Nanobody substitutions against a HicB family antitoxin

The surface this nanobody covers is made of beta strands, their adjoining loops and one face of a helix. It belongs to the target, a bacterial HicB family antitoxin from a type II toxin-antitoxin system.

Target sequence: MKEIDFVLWQEGKYYVAQCLNVEVSSFGETIDEAIKNLREAVELYLEGENIELQKVDRVMLGKESINV

Starting nanobody sequence: EVQLVESGGGLVQPGRSLTLSCAASGFTLRKYLMGWYRQAPGKQRELVAAIQVGATLYADSVKGRFTISRDNAKNSIYLQMNSLRPEDTALYYCARKRYLSLYGSLGVWGQGTQVTVSS

The two are predicted to dock like this:
Amino acid sequence: MKEIDFVLWQEGKYYVAQCLNVEVSSFGETIDEAIKNLREAVELYLEGENIELQKVDRVMLGKESINV
Amino acid sequence: EVQLVESGGGLVQPGRSLTLSCAASGFTLRKYLMGWYRQAPGKQRELVAAIQVGATLYADSVKGRFTISRDNAKNSIYLQMNSLRPEDTALYYCARKRYLSLYGSLGVWGQGTQVTVSS
Repeated sequence: MKEIDFVLWQEGKYYVAQCLNVEVSSFGETIDEAIKNLREAVELYLEGENIELQKVDRVMLGKESINV
Repeated sequence: EVQLVESGGGLVQPGRSLTLSCAASGFTLRKYLMGWYRQAPGKQRELVAAIQVGATLYADSVKGRFTISRDNAKNSIYLQMNSLRPEDTALYYCARKRYLSLYGSLGVWGQGTQVTVSS
């Protein structure tokens, strides 16, 4: 059994979950649904593949202003 | 080369049905988040339906009338559009997305297929 790291955000009324260890995301109408769907999507992505999950040590979230 | 090719658009009367097809090449569609988007003249392109493993999602305006589906053998997705309304008139696009976005332009896009609902 392997663990995955993810971030989650809202897109309108939906929740989007992005895995940090491989380039896979999913979504749901609830937080729990988005996480469940992400797990399934990552499992399919890795199925029959020799893909290494990128290790992630510390995760931090931030907001920064830019001039545009 | 990664490509998406839409087909099946046309002119139909209100209340009728159409099926749109999107054939993917250069990648295995089954593993990706795929979506149908539409853009009416003068409006922002919007998500209509999305499909991924074990999950589908529909815009409120089409829920109950449209059905997204996937055929892994044909590497294609479809949009079954029933009970069409004039408000459904738009250029319909197939997209492969890295993550769900209601309006965003990122991703791999097809050229679009026109659906016109008019009496």

Every structure here is modelled, and every verdict on binding is a prediction drawn from such a model, not a measurement. Numbering is sequential along each chain. All substitutions are in the binder, whose recognition loops are CDR1, CDR2 and CDR3. Each mutant is made from the best design so far, called the parent.

1. Is a mutant with tyrosine 99 to phenylalanine and leucine 102 to valine expected to keep, gain or lose binding? It is likely to lose binding. These CDR3 substitutions remove a hydroxyl and shorten a hydrophobic side chain, but neither the mutant nor the starting design is placed reliably on the target, so contacts cannot explain the loss.

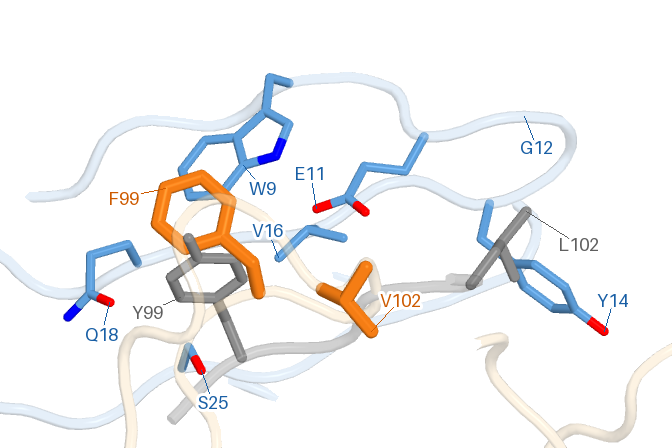
Tyrosine 99 to phenylalanine and leucine 102 to valine, with old side chains gray, new ones orange, and target residues including Trp9 and Glu11 blue. These views use one predicted model apiece and draw its polar contacts as dashes; the text goes by what most predictions agree on, which may be fewer bonds.

2. Do alanine 50 to tryptophan, glycine 54 to tyrosine and alanine 55 to tyrosine improve recognition of the target? No, predicted recognition worsens. Three aromatic rings may crowd CDR2, though with the binding position still uncertain this is only a guess.

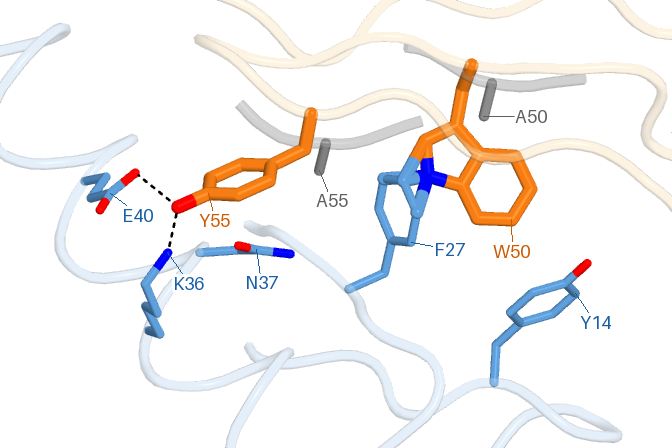
Alanine 55 to tyrosine and alanine 50 to tryptophan, with target Tyr14, Phe27 and Asn37.

3. What is the binding consequence of arginine 30 to alanine with leucine 33 to glutamine? Reduced binding is predicted. CDR1 gives up a positive charge and a hydrophobic side chain, but there is no dependable complex to show whether either matters.

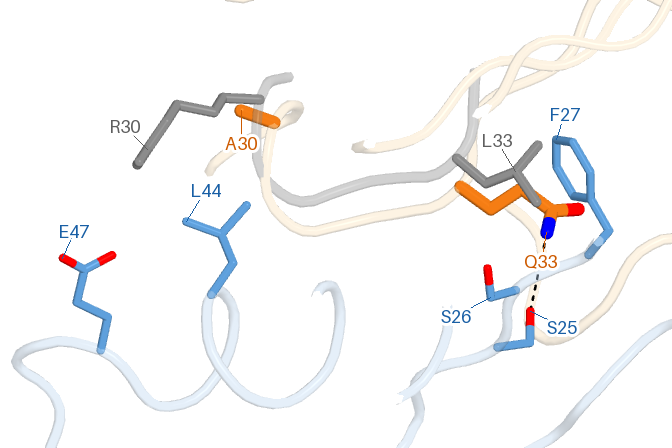
Leucine 33 to glutamine and arginine 30 to alanine, with target Phe27, Leu44 and Glu47.

4. Is the mutant combining glutamine 52 to isoleucine, alanine 55 to glycine and leucine 102 to isoleucine an upgrade or a downgrade? A predicted downgrade. CDR2 loses an amide and a methyl group, while a CDR3 side chain changes its branching. The docking remains unresolved, and the starting design stays the parent.

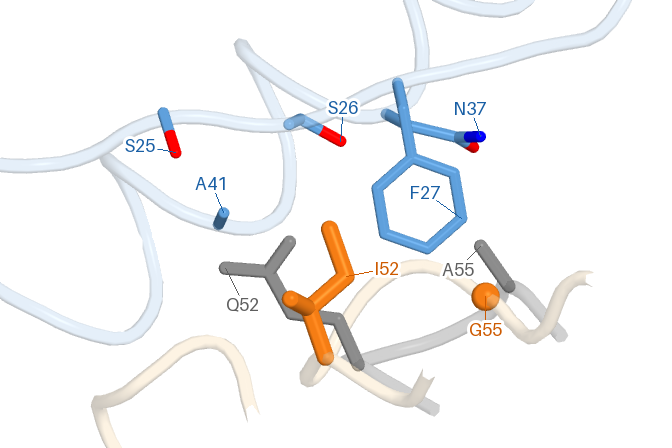
Glutamine 52 to isoleucine and alanine 55 to glycine, with target Ser25, Phe27 and Asn37.

5. If valine 53 to alanine and leucine 57 to alanine are introduced, does binding go down? No, predicted binding rises sharply, and this mutant becomes the parent. The binder now takes a well-defined position, with Ala53 against the target's helix at Ala41 and Ala57 against the target's strand residues Tyr14 and Phe27. Smaller side chains may let CDR2 settle closer, although neither substitution can be credited alone.

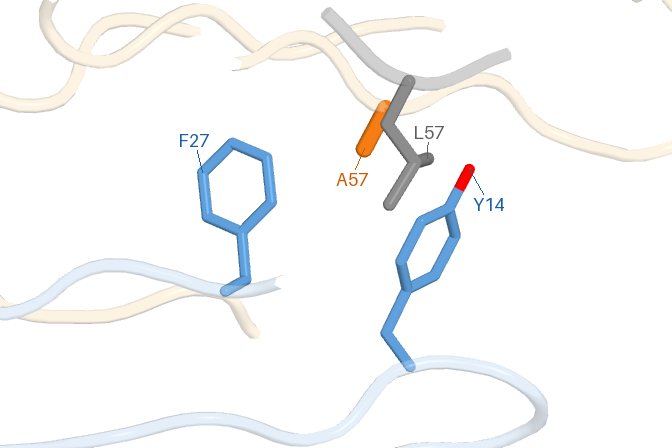
Leucine 57 to alanine, with target Tyr14 and Phe27.

6. How would affinity compare if the parent carried serine 101 to arginine and leucine 102 to lysine? Predicted affinity is far lower. In the parent's CDR3, Ser101 grazes target Glu11, while Leu102 rests against that glutamate and hydrogen-bonds to it through the backbone. Positive charges might seem suited to an acidic neighbour, yet the mutant has no reliable placement, perhaps because long, charged side chains disturb this fit.

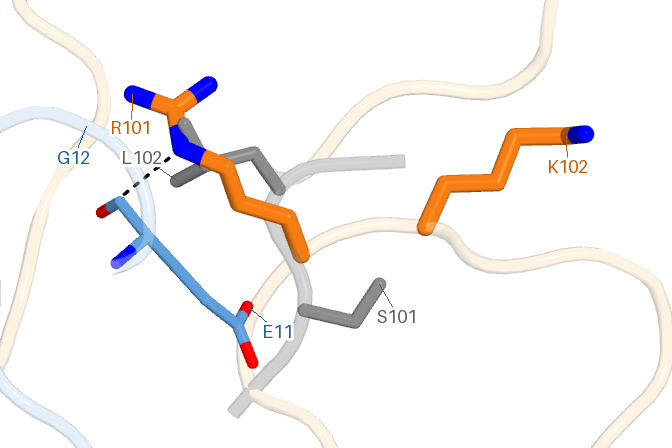
Serine 101 to arginine and leucine 102 to lysine, with target Glu11 and Gly12.

7. Should a mutant with threonine 56 to aspartate, alanine 57 to valine and leucine 102 to histidine keep, gain or lose binding? It is expected to lose a great deal. The parent's Ala57 lies against target Tyr14 and Phe27, with Thr56 at their fringe, and its Leu102 meets target Glu11. The mutant no longer docks convincingly. Charge and bulk beside the aromatic rings could be responsible, as could the histidine.

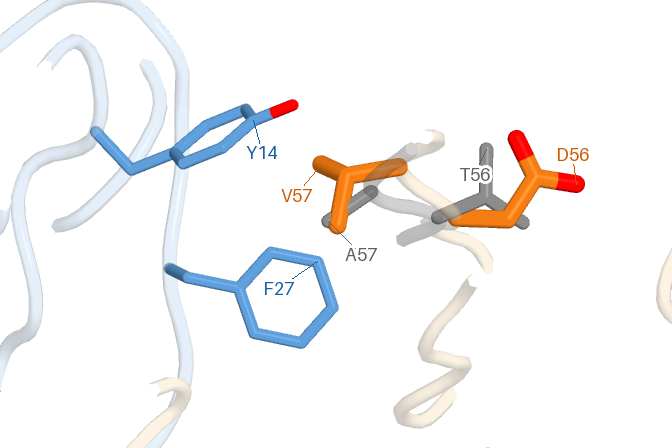
Alanine 57 to valine and threonine 56 to aspartate, with target Tyr14 and Phe27.

8. Do threonine 56 to isoleucine and lysine 97 to isoleucine confer improved recognition? No, predicted recognition is about the same, and the parent is kept. Either side chain at position 56 only brushes target Tyr14 and Phe27, and position 97 makes no lasting contact. Elsewhere, binder Gln52 gains a hydrogen bond to target Ser26 but leaves target Phe27, and binder Lys31 loses its hold on target Tyr45.

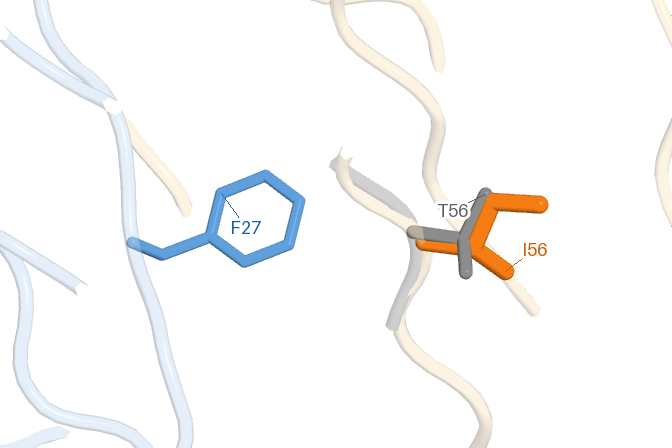
Threonine 56 to isoleucine, with target Phe27.

9. What do alanine 57 to leucine, arginine 98 to lysine and leucine 102 to isoleucine do to binding? They greatly reduce it in the prediction. Lys98 keeps the backbone hydrogen bond to target Ser25 but lacks the arginine's salt bridge to target Glu23. Leu57 still meets target Tyr14 and Phe27, and Ile102 keeps target Glu11 while adding Tyr14. The lost salt bridge or the bulk at position 57 may outweigh the added packing.

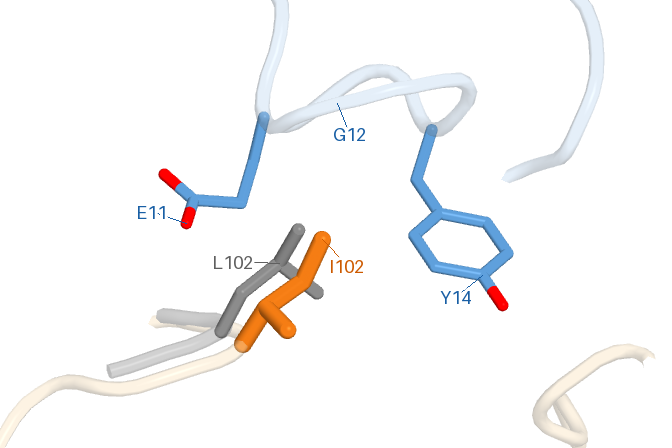
Leucine 102 to isoleucine, with target Glu11, Gly12 and Tyr14.

10. Do glutamine 52 to alanine, alanine 55 to leucine and leucine 100 to tryptophan amount to an upgrade or a downgrade? A large predicted downgrade, with no trustworthy complex. In the parent, Gln52 hydrogen-bonds to the backbone of target Ser25, Ala55 fits against target Phe27 and Asn37, and Leu100 covers target Tyr14, Val16 and Phe27. Alanine cannot replace the amide, and the two larger side chains may overfill their sites.

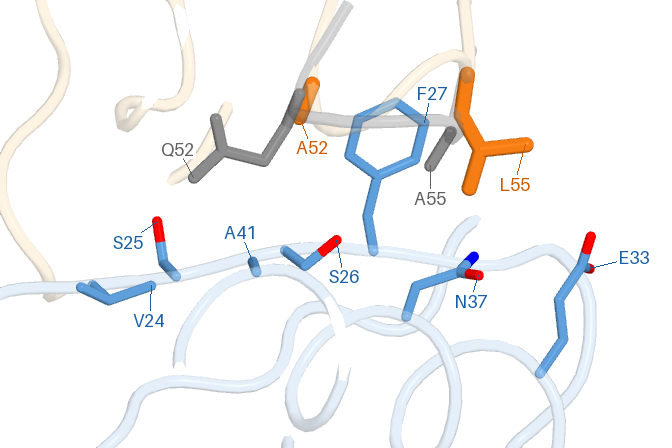
Glutamine 52 to alanine and alanine 55 to leucine, with target Ser25, Phe27 and Asn37.

11. With alanine 53 to glycine and arginine 98 to leucine, does binding go down? Yes, predicted binding drops steeply, and the binder's position becomes uncertain. Glycine lacks the methyl group that Ala53 offers target Ala41, and leucine cannot form the salt bridge that Arg98 makes with target Glu23. Either loss could contribute.

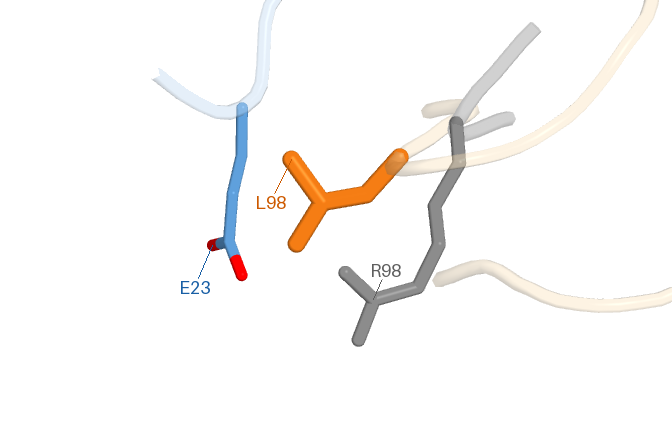
Arginine 98 to leucine, with target Glu23.

12. How would a mutant differing only by glutamine 52 to isoleucine and leucine 100 to phenylalanine compare in affinity? Its computed affinity is lower than the parent's. Ile52 still contacts target Ser26, Phe27 and Ala41, and Phe100 covers the same patch as leucine. However, target Ser25 loses its hydrogen bonds with both binder position 52 and binder Arg98, which suggests that packing alone cannot replace polar pairing along this strand.

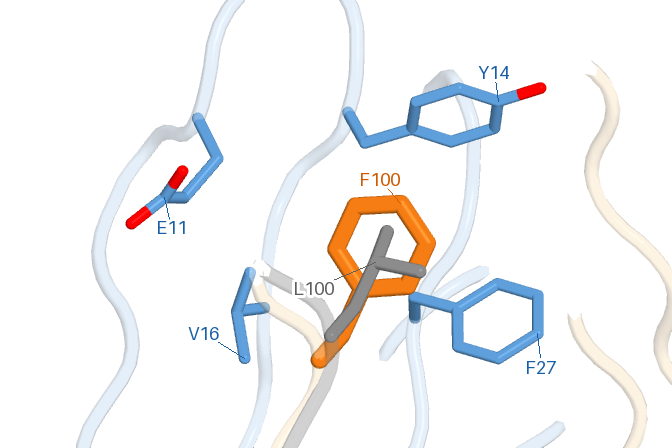
Leucine 100 to phenylalanine, with target Tyr14, Val16 and Phe27.

13. Is binding kept, gained or lost with glutamine 52 to valine, threonine 56 to isoleucine and leucine 100 to phenylalanine? A heavy loss is expected, and the model finds no settled arrangement. Valine cannot reproduce the glutamine's hydrogen bond to target Ser25 and has less reach toward target Phe27 and Ala41. That may be the cause, but the changes at peripheral Thr56 and well-packed Leu100 cannot be separated from it.

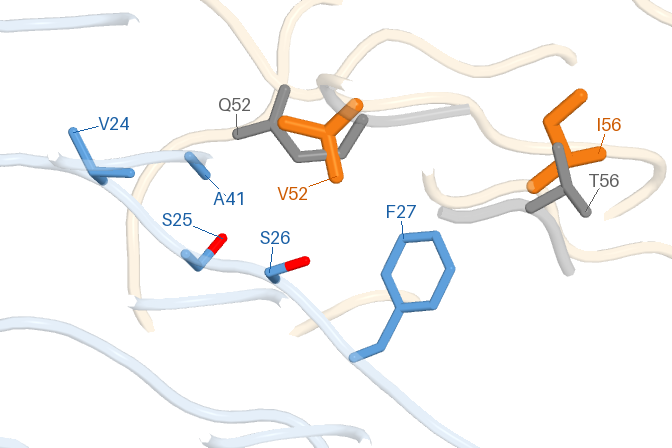
Glutamine 52 to valine and threonine 56 to isoleucine, with target Ser25, Phe27 and Ala41.

14. Does recognition improve with glycine 54 to serine, threonine 56 to isoleucine and leucine 106 to glutamate? Yes, predicted recognition improves, and all three pass into the new parent. Where glycine has no stable contact, Ser54 hydrogen-bonds to Glu40 on the target's helix, and binder Ala53 now leans on that glutamate too. Ile56 only skims target Phe27, and position 106 has no persistent partner before or after, so the serine is a plausible but unproven source of the gain.

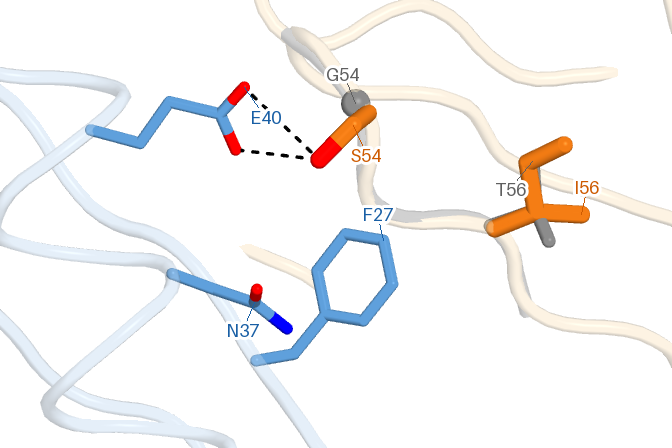
Glycine 54 to serine and threonine 56 to isoleucine, with target Phe27, Asn37 and Glu40.

15. What follows for binding from serine 54 to alanine and isoleucine 56 to valine? Modelled binding is reduced. Without the hydroxyl, the hydrogen bond to target Glu40 disappears, as does binder Ala53's contact with that residue. Val56 touches target Phe27 as lightly as isoleucine does, which points to the missing hydroxyl as the likelier cause.

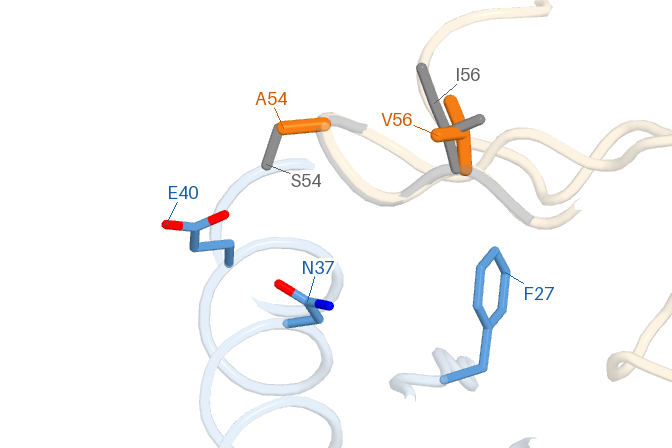
Serine 54 to alanine and isoleucine 56 to valine, with target Phe27, Asn37 and Glu40.

16. Is the mutant with alanine 53 to valine, serine 54 to glycine and alanine 57 to leucine an upgrade or a downgrade? A large predicted downgrade, so the parent stays. With these starting residues restored, position 53 shifts from target Glu40 to Leu44, and position 54 loses its hydrogen bond. Leu57 still meets target Tyr14 and Phe27, but binder Gln52 leaves target Ala41 and binder Lys31 loses its bond to the backbone of target Glu47. The larger side chains may alter how the binder sits against the helix.

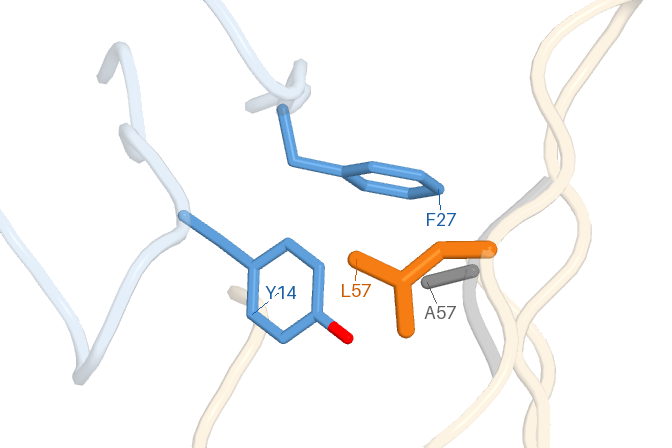
Alanine 57 to leucine, with target Tyr14 and Phe27.

The best design overall is mutant 14, which has a confidently modelled interface and is predicted to bind far better than the start. It carries valine 53 to alanine, glycine 54 to serine, threonine 56 to isoleucine, leucine 57 to alanine and leucine 106 to glutamate.

Final sequence: EVQLVESGGGLVQPGRSLTLSCAASGFTLRKYLMGWYRQAPGKQRELVAAIQASAIAYADSVKGRFTISRDNAKNSIYLQMNSLRPEDTALYYCARKRYLSLYGSEGVWGQGTQVTVSS

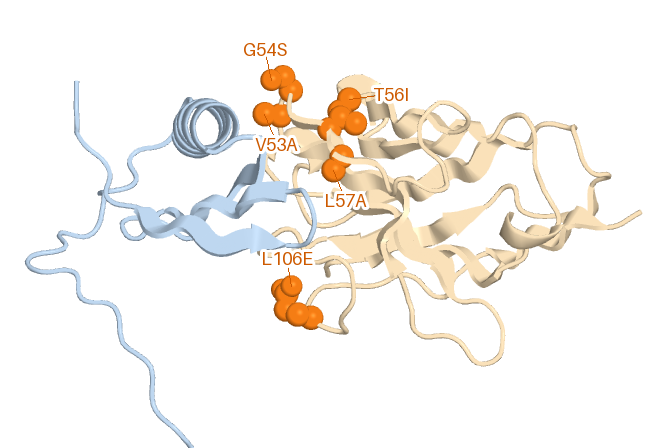
The whole final complex, with the target pale blue, the binder pale orange and side chains that differ from the start as orange spheres.

The predictions favor a binder that covers the target's Tyr14, Val16 and Phe27 patch with modest hydrophobic side chains: leucine at 33 and 100, and alanine at 55 and 57. Against the target's helix, they favor a small residue at 53 and a hydroxyl at 54 for target Glu40. Binder Gln52 and Arg98 hydrogen-bond to target Ser25, while binder Tyr99 and Leu102 meet target Trp9 and Glu11. Around this core, binder Arg30, Lys31, Asp60 and Lys63 form salt bridges with target Glu47, Glu49, Lys13 and Glu29, respectively. Binder positions 56, 97 and 106 appear more tolerant.

Because the substitutions come in groups, each preference is an inference. On that basis, the predictions favor avoiding extra bulk at binder positions 53, 55 and 57, aromatic rings at 100, positive charges at 101 and 102, and replacement of Gln52, Ser54 or Arg98.